Designing a minibinder against a MafI family immunity protein

The target is a bacterial MafI family immunity protein.

Target sequence: MDHKTFRKLALGILEDLKPTYPEDRLIDAEIMITHGESKIALENICSNIHEFDISISRKLFDSIKELGSILNLNPSDWQDIEHLVKKD

Starting binder sequence: LSPIRELIENGYFDDALDVVLARAKSSPTPESLADLIVLLNIIIVYARKRLPKDERKELIKDVNELIKALKKGDFDAVRRVIRRIRRRRR

The predicted pose of the binder on its target:
């Protein structure tokens, strides 16, 4: 995956988080992504979703799982928030 | 940024923390503030992975407070938070 496509996926996750995720932490995640620390950013995102019990869409969860797999995160990072995926 | 992550991955979490805290205590330029925010968030992630539950909760709380103080330019608060972190860990 090239850098441009990767950055687009990562920033898309941030865009999907905007309505519910704390703004200060969203800004910090964007800083980390633009500084080449996308793995750390996604780990923080998963941890904050879990800590704040943030309800997430199936689309957002799948994007997090996809990016997490690409970044070689421990699967537990997204598995621990799967229960927060909105149900129909 | 790379040297801090390498220290932590080799088991030198407290050394990495000391380096990042020393940089935070200096008056950062606007350009270096973004780098410092990245380093402090690296500390948070690895604290969750490497520290016992009770230790990491207090450290993460303090590091988040430190990030807020740095963004406001409240360097009295920065020094107070750094001193609290250092005393708790030694």
């Amino acid at each position: 995956m090239d850098h441009k496509t990767f950055r687009k996926l990562a920033l898309g996750i941030l865009e999907d988080l905007k309505p519910t995720y704390p703004e200060d932490r969203l800004i910090d995640a964007e800083i980390m992504i633009t500084h080449g620390e996308s793995k750390i950013a996604l780990e923080n995102i998963c941890s904050n979703i879990h800590e704040f019990d943030i309800s997430i869409s199936r689309k957002l969860f799948d994007s997090i799982k996809e990016l997490g797999s690409i970044l070689n995160l421990n699967p537990s990072d997204w598995q621990d928030i799967e229960h927060l995926v909105k149900k129909d | 940024l790379s040297p801090i992550r390498e220290l932590i991955e080799n088991g030198y979490f407290d050394d990495a923390l000391d380096v990042v805290l020393a940089r935070a205590k200096s008056s950062p330029t606007p350009e270096s503030l973004a780098d410092l925010i990245v380093l402090l968030n690296i500390i948070i992630v690895y604290a969750r992975k490497r520290l016992p539950k009770d230790e990491r909760k207090e450290l993460i709380k303090d590091v988040n407070e430190l990030i807020k103080a740095l963004k406001k330019g409240d360097f009295d608060a920065v020094r107070r938070v750094i001193r609290r972190i250092r005393r708790r860990r030694r």

All the structures and outcomes described here are computed predictions, and none has been measured in an experiment.

The first candidate combines A34H and I37V in the binder's third helix with I60M in its fourth, and is predicted to strengthen binding over the starting design. Where Ala34 only grazes the target's Ile31 and His35, the larger histidine rests against both. Position 37 trades contact with target Asp28 for Ile31, while neither residue at position 60 has a lasting target contact. Better coverage of the hydrophobic Ile31 may help, though no single substitution can take the credit. All three carry forward into the working design.

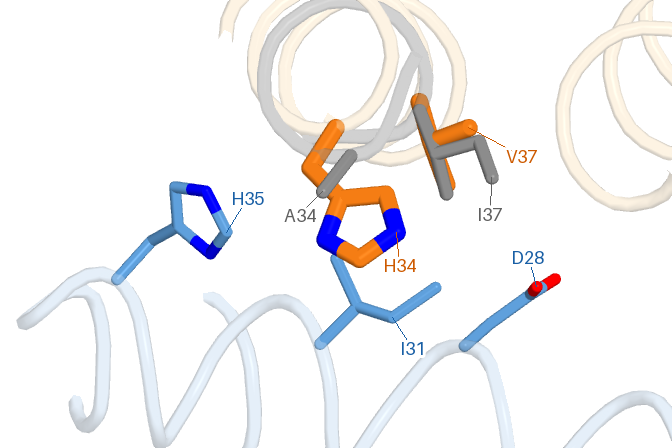
A34H and I37V beside target Asp28, Ile31 and His35, with old side chains in gray, new ones in orange and target residues in blue. Here and below, any dashes link polar atoms that lie close in one sampled model; only those that persist from model to model count as bonds in the text.

K71L, in the fourth helix, is predicted to weaken binding. The lysine forms a salt bridge with target Asp28, hydrogen bonds to the backbone of Asp24 and lies against Ile31. Leucine reaches target Ile27, but that nonpolar contact apparently cannot repay the lost polar ones. The working design keeps Lys71.

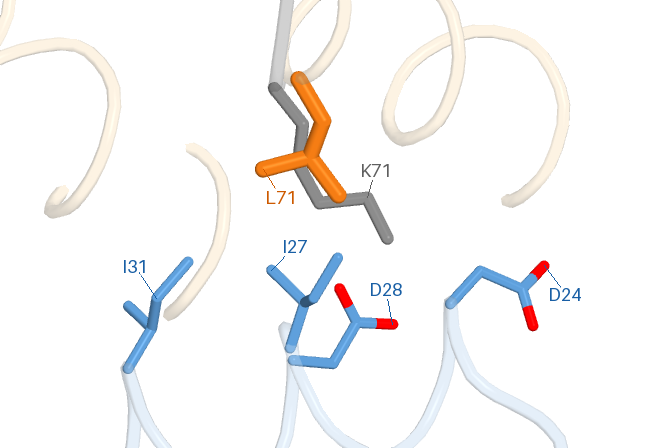
K71L with target Asp24, Ile27, Asp28 and Ile31.

With N64Y, also in the fourth helix, predicted binding strengthens. Asn64 hydrogen bonds to target Arg25, whereas the tyrosine packs against it. An aromatic ring offers a broad surface to an arginine side chain, which may explain the gain. Tyr64 joins the working design.

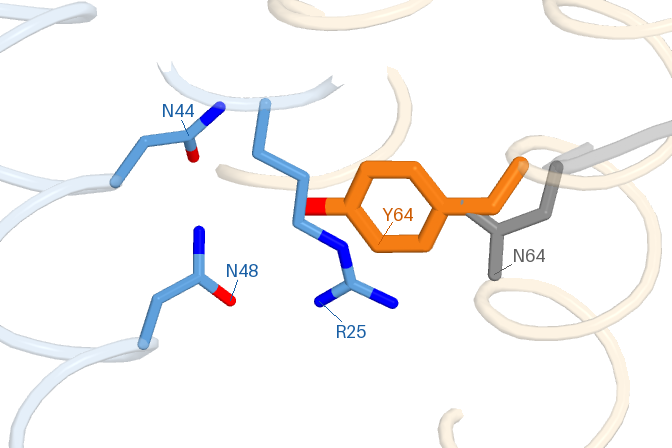
N64Y with target Arg25, Asn44 and Asn48.

The next candidate carries N10A in the first helix and L33Y and I42M in the third, and is predicted to weaken binding sharply. Positions 10 and 33 have no persistent target contact before or after, and Met42 sits against target Ile40 as the isoleucine does. Elsewhere, binder Asn41 loses its hydrogen bond to target Asp28, and binder Val38 and Val45 lose contact with target His35 and Ile40, respectively. This suggests that the third helix seats less well, but the cause cannot be pinned on one substitution. None is kept.

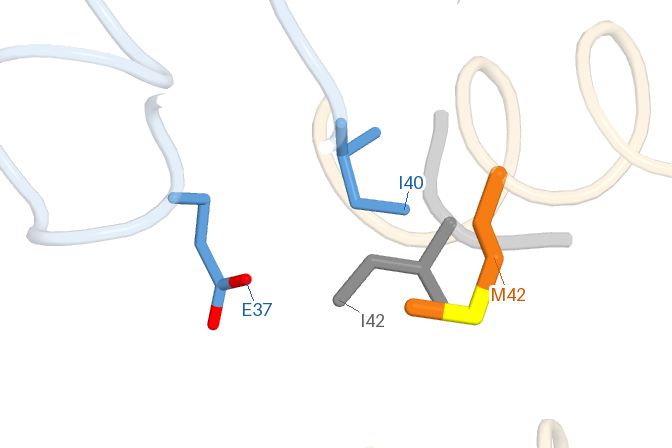
I42M with target Glu37 and Ile40.

N41R, in the third helix, is also predicted to weaken binding greatly. Asn41 hydrogen bonds to the target's Asp28 and Asn44 while touching Met32. With arginine there, the binder cannot be placed reliably on the target. A long, charged side chain probably does not fit a site that suits a compact amide, even with an acidic partner nearby.

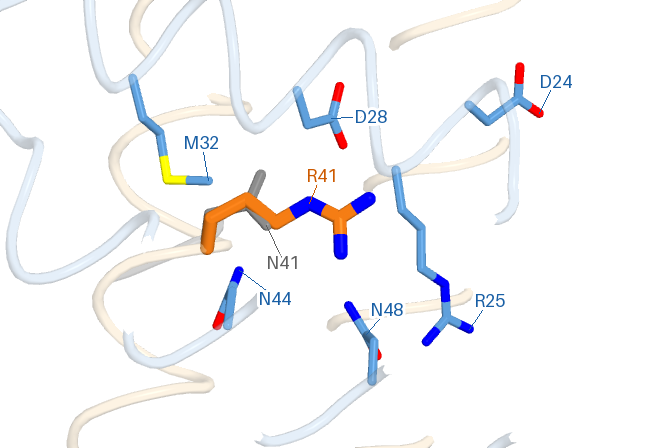
N41R laid onto the earlier design's pose, with target Asp24, Arg25, Asp28, Met32, Asn44 and Asn48.

K68T, in the fourth helix, leaves predicted binding about the same. Lysine and threonine both merely brush target Asp24, so there seems to be little to gain or lose in the exchange. Lys68 stays.

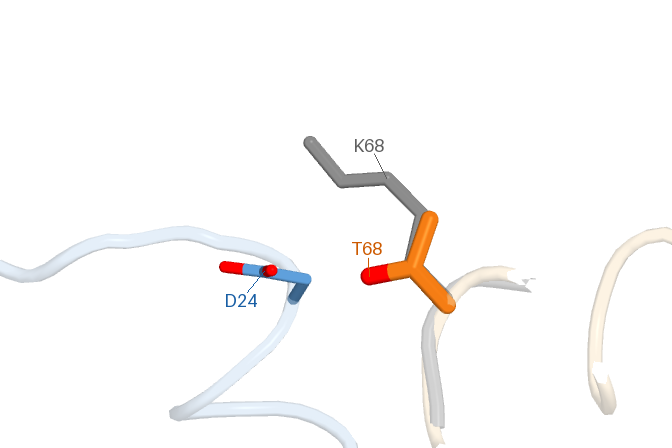
K68T beside target Asp24.

On its own, I42M is predicted to weaken binding. Both side chains meet target Ile40, so the contacts do not explain the difference, though the branched, less flexible isoleucine may fit better. The drop is smaller than when N10A and L33Y accompany it, suggesting that one or both add to the harm in that combination. Ile42 is retained.

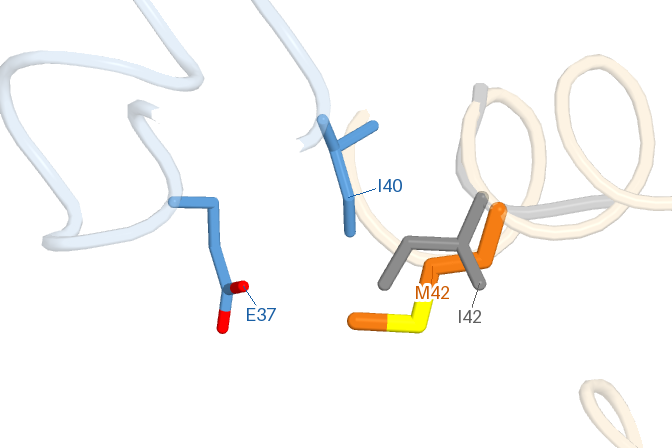
I42M beside target Glu37 and Ile40.

The fourth-helix substitution I67A is predicted to strengthen binding. Neither side chain makes more than glancing contact with target Asp28, but other contacts change. Binder Asn41 now packs against that aspartate, and binder Arg48 gains a hydrogen bond to target Asn48, although it also nears the positive charge of target Arg25. Removing bulk may let the neighboring helix settle more snugly. Ala67 enters the working design.

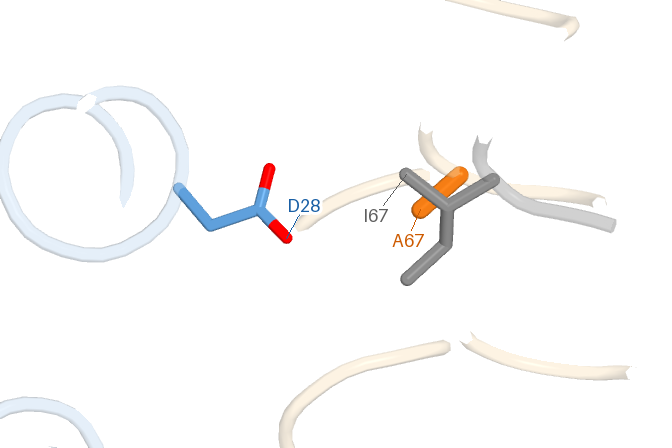
I67A beside target Asp28.

Predicted binding weakens sharply with N41D. Aspartate is nearly the same shape as asparagine and still touches the target's Asp28 and Met32, with a backbone hydrogen bond to Asn44. However, it replaces the hydrogen bond to target Asp28 with a close approach between negative charges. That repulsion plausibly explains why the binder shifts, losing its packing against target His35 and Ile40. The candidate is dropped.

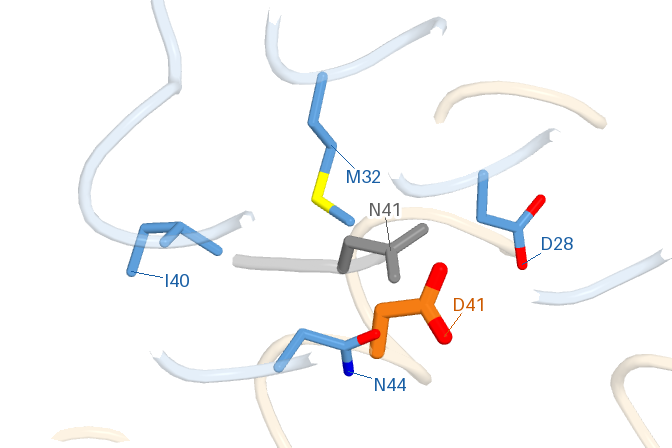
N41D with target Asp28, Met32, Ile40 and Asn44.

K68E is predicted to weaken binding. In the current working design Lys68 rests against target Asp24. Glutamate keeps that contact but brings a negative charge close to the target's Asp24 and Asp28. Binder Lys71 loses its salt bridge to the former, and binder Asn41 its hydrogen bond to the latter. Since neutral threonine makes little difference in the earlier candidate, the added negative charge is a likelier cause than the missing positive one.

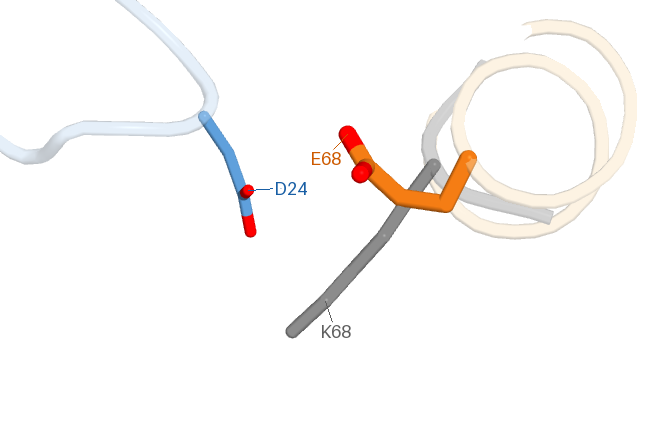
K68E beside target Asp24.

For N41K, the prediction is much weaker binding. No dependable bound arrangement emerges, so the new contacts are unknown. Lysine could in principle pair with target Asp28, but it is longer than asparagine and cannot both donate and accept hydrogen bonds as the amide can. Asn41 remains.

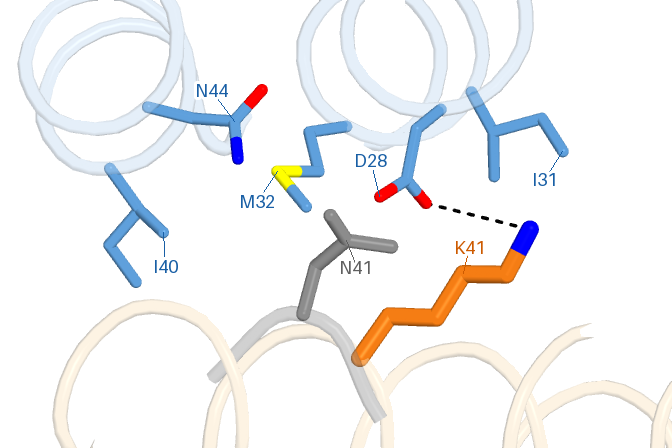
N41K with target Asp28, Ile31, Met32, Ile40 and Asn44.

K71L comes up again, now alongside Tyr64 and Ala67, and is predicted to weaken binding greatly. Here Lys71 forms salt bridges with both Asp24 and Asp28 of the target, as well as hydrogen bonding to the Asp24 backbone. Leucine swaps these for packing against target Ile27 and Ile31. The penalty may be larger this time because the lysine has more charge pairing to lose.

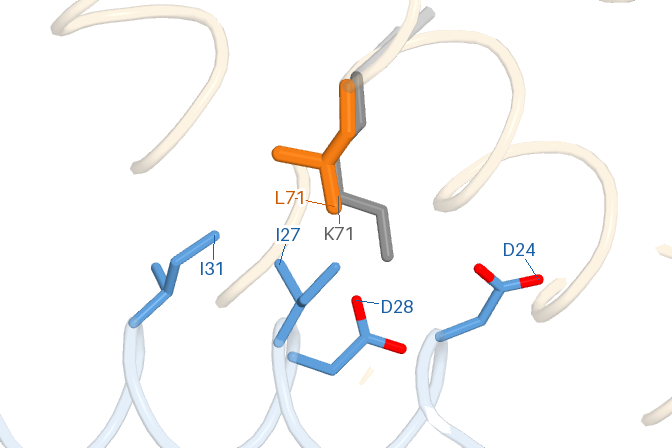
K71L beside target Asp24, Ile27, Asp28 and Ile31.

Together, R5V in the first helix and V38D and K49E in the third are predicted to weaken binding severely. In the working design, Arg5 and Lys49 form salt bridges with target Glu37 and Glu43, respectively, and Val38 nestles against target Met32, His35 and Glu37. The candidate has no trustworthy modelled position on the target. Removing positive charges and adding negative ones opposite an acidic surface is a likely reason, although the individual effects cannot be separated.

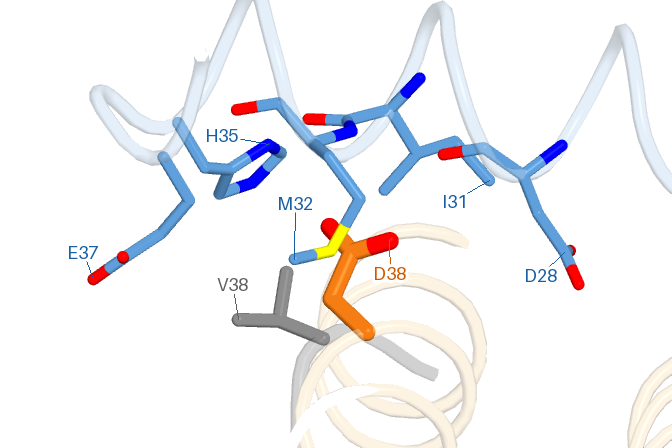
V38D laid onto the earlier design's pose, with target Asp28, Ile31, Met32, His35 and Glu37.

R48L, in the third helix, brings a large drop in predicted binding. Although close to the like charge of target Arg25, the binder's Arg48 makes a salt bridge with target Glu51, hydrogen bonds to Asn48 and leans on Ser47. Leucine can supply neither polar interaction, which may be why the complex can no longer be modelled with confidence.

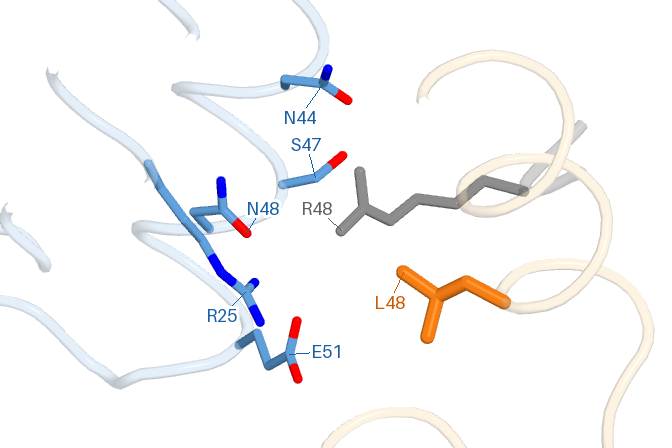
R48L laid onto the earlier design's pose, with target Arg25, Asn44, Ser47, Asn48 and Glu51.

R48M is likewise predicted to weaken binding greatly, again leaving the binder's placement uncertain. Methionine better mimics the long, flexible stem of arginine but lacks its charged tip. Reach alone therefore seems insufficient beside target Asn48 and Glu51, and the working design keeps Arg48.

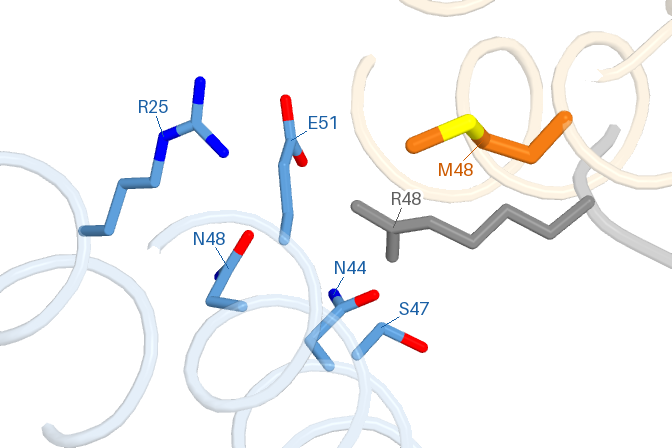
R48M laid onto the earlier design's pose, with target Arg25, Asn44, Ser47, Asn48 and Glu51.

A candidate with N41Y, V45T and K49Y, all along the third helix, is predicted to bind far more weakly. It puts a bulky ring in place of the small amide, adds a hydroxyl where Val45 meets target Ile40 and Glu43, and removes the charge that pairs with that glutamate. Any of these could hurt, and without a reliable structure their new contacts are unknown. None carries forward.

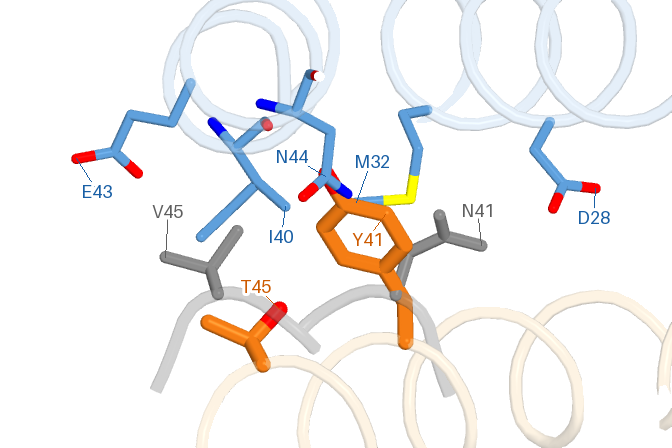
N41Y and V45T laid onto the earlier design's pose, with target Asp28, Met32, Ile40, Glu43 and Asn44.

Combining R48Q, Y64L and K71L is predicted to weaken binding sharply. The replaced arginine and lysine supply salt bridges to target Glu51, Asp24 and Asp28, while Tyr64 by now both packs against and hydrogen bonds to target Arg25. No convincing bound structure results. The loss agrees with the single substitutions at binder positions 48 and 71, so it says little about Y64L itself.

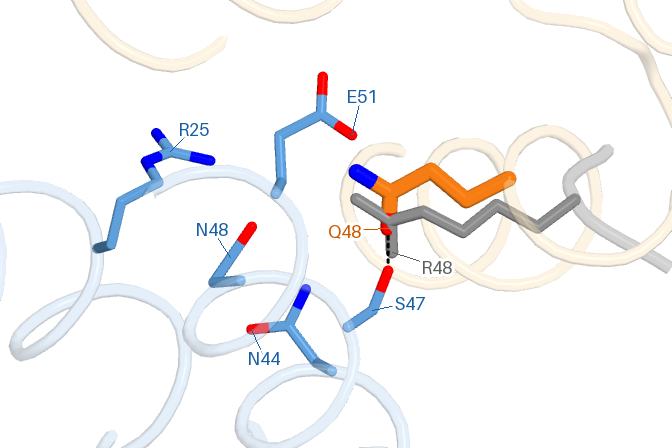
R48Q with target Arg25, Asn44, Ser47, Asn48 and Glu51.

The best design overall carries A34H, I37V, I60M, N64Y and I67A. It is predicted to bind much more strongly than the starting design, and its interface is modelled with confidence.

Final binder sequence: LSPIRELIENGYFDDALDVVLARAKSSPTPESLHDLVVLLNIIIVYARKRLPKDERKELMKDVYELAKALKKGDFDAVRRVIRRIRRRRR

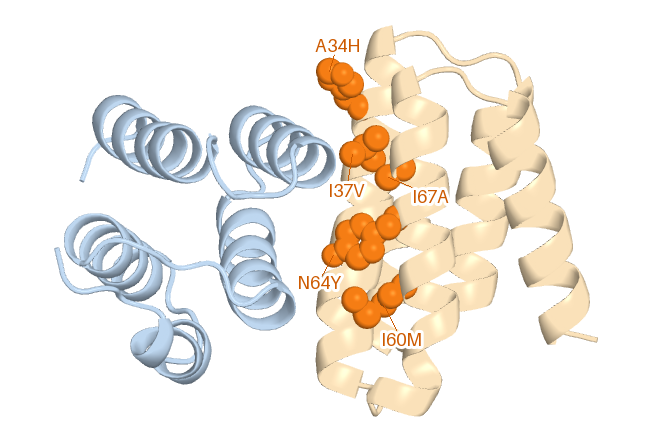
The whole final complex, with the target in pale blue, the binder in pale orange and side chains that differ from the start as orange spheres.

Against this target, the predictions favor a binder that meets an acidic surface with positive charge and well-placed hydrogen bonds. The clearest preferences are for the compact, neutral Asn41 against target Asp28 and Asn44, Arg48 against target Asn48 and Glu51, and Lys71 against target Asp24 and Asp28. Binder Arg5 and Lys49 add salt bridges to target Glu37 and Glu43, though neither is tested alone.

For packing, the favored design uses the branched, hydrophobic Val37, Val38, Ile42 and Val45 across the target's Ile31, Met32 and Ile40, with binder His34 beside target His35. Of these, only Ile42 is tested singly. The predictions also favor the aromatic Tyr64 against target Arg25 and a small alanine at binder position 67. On the binder, they argue against a charged or long side chain at 41, methionine at 42, a negative charge at 68, and nonpolar replacements at 48 or 71.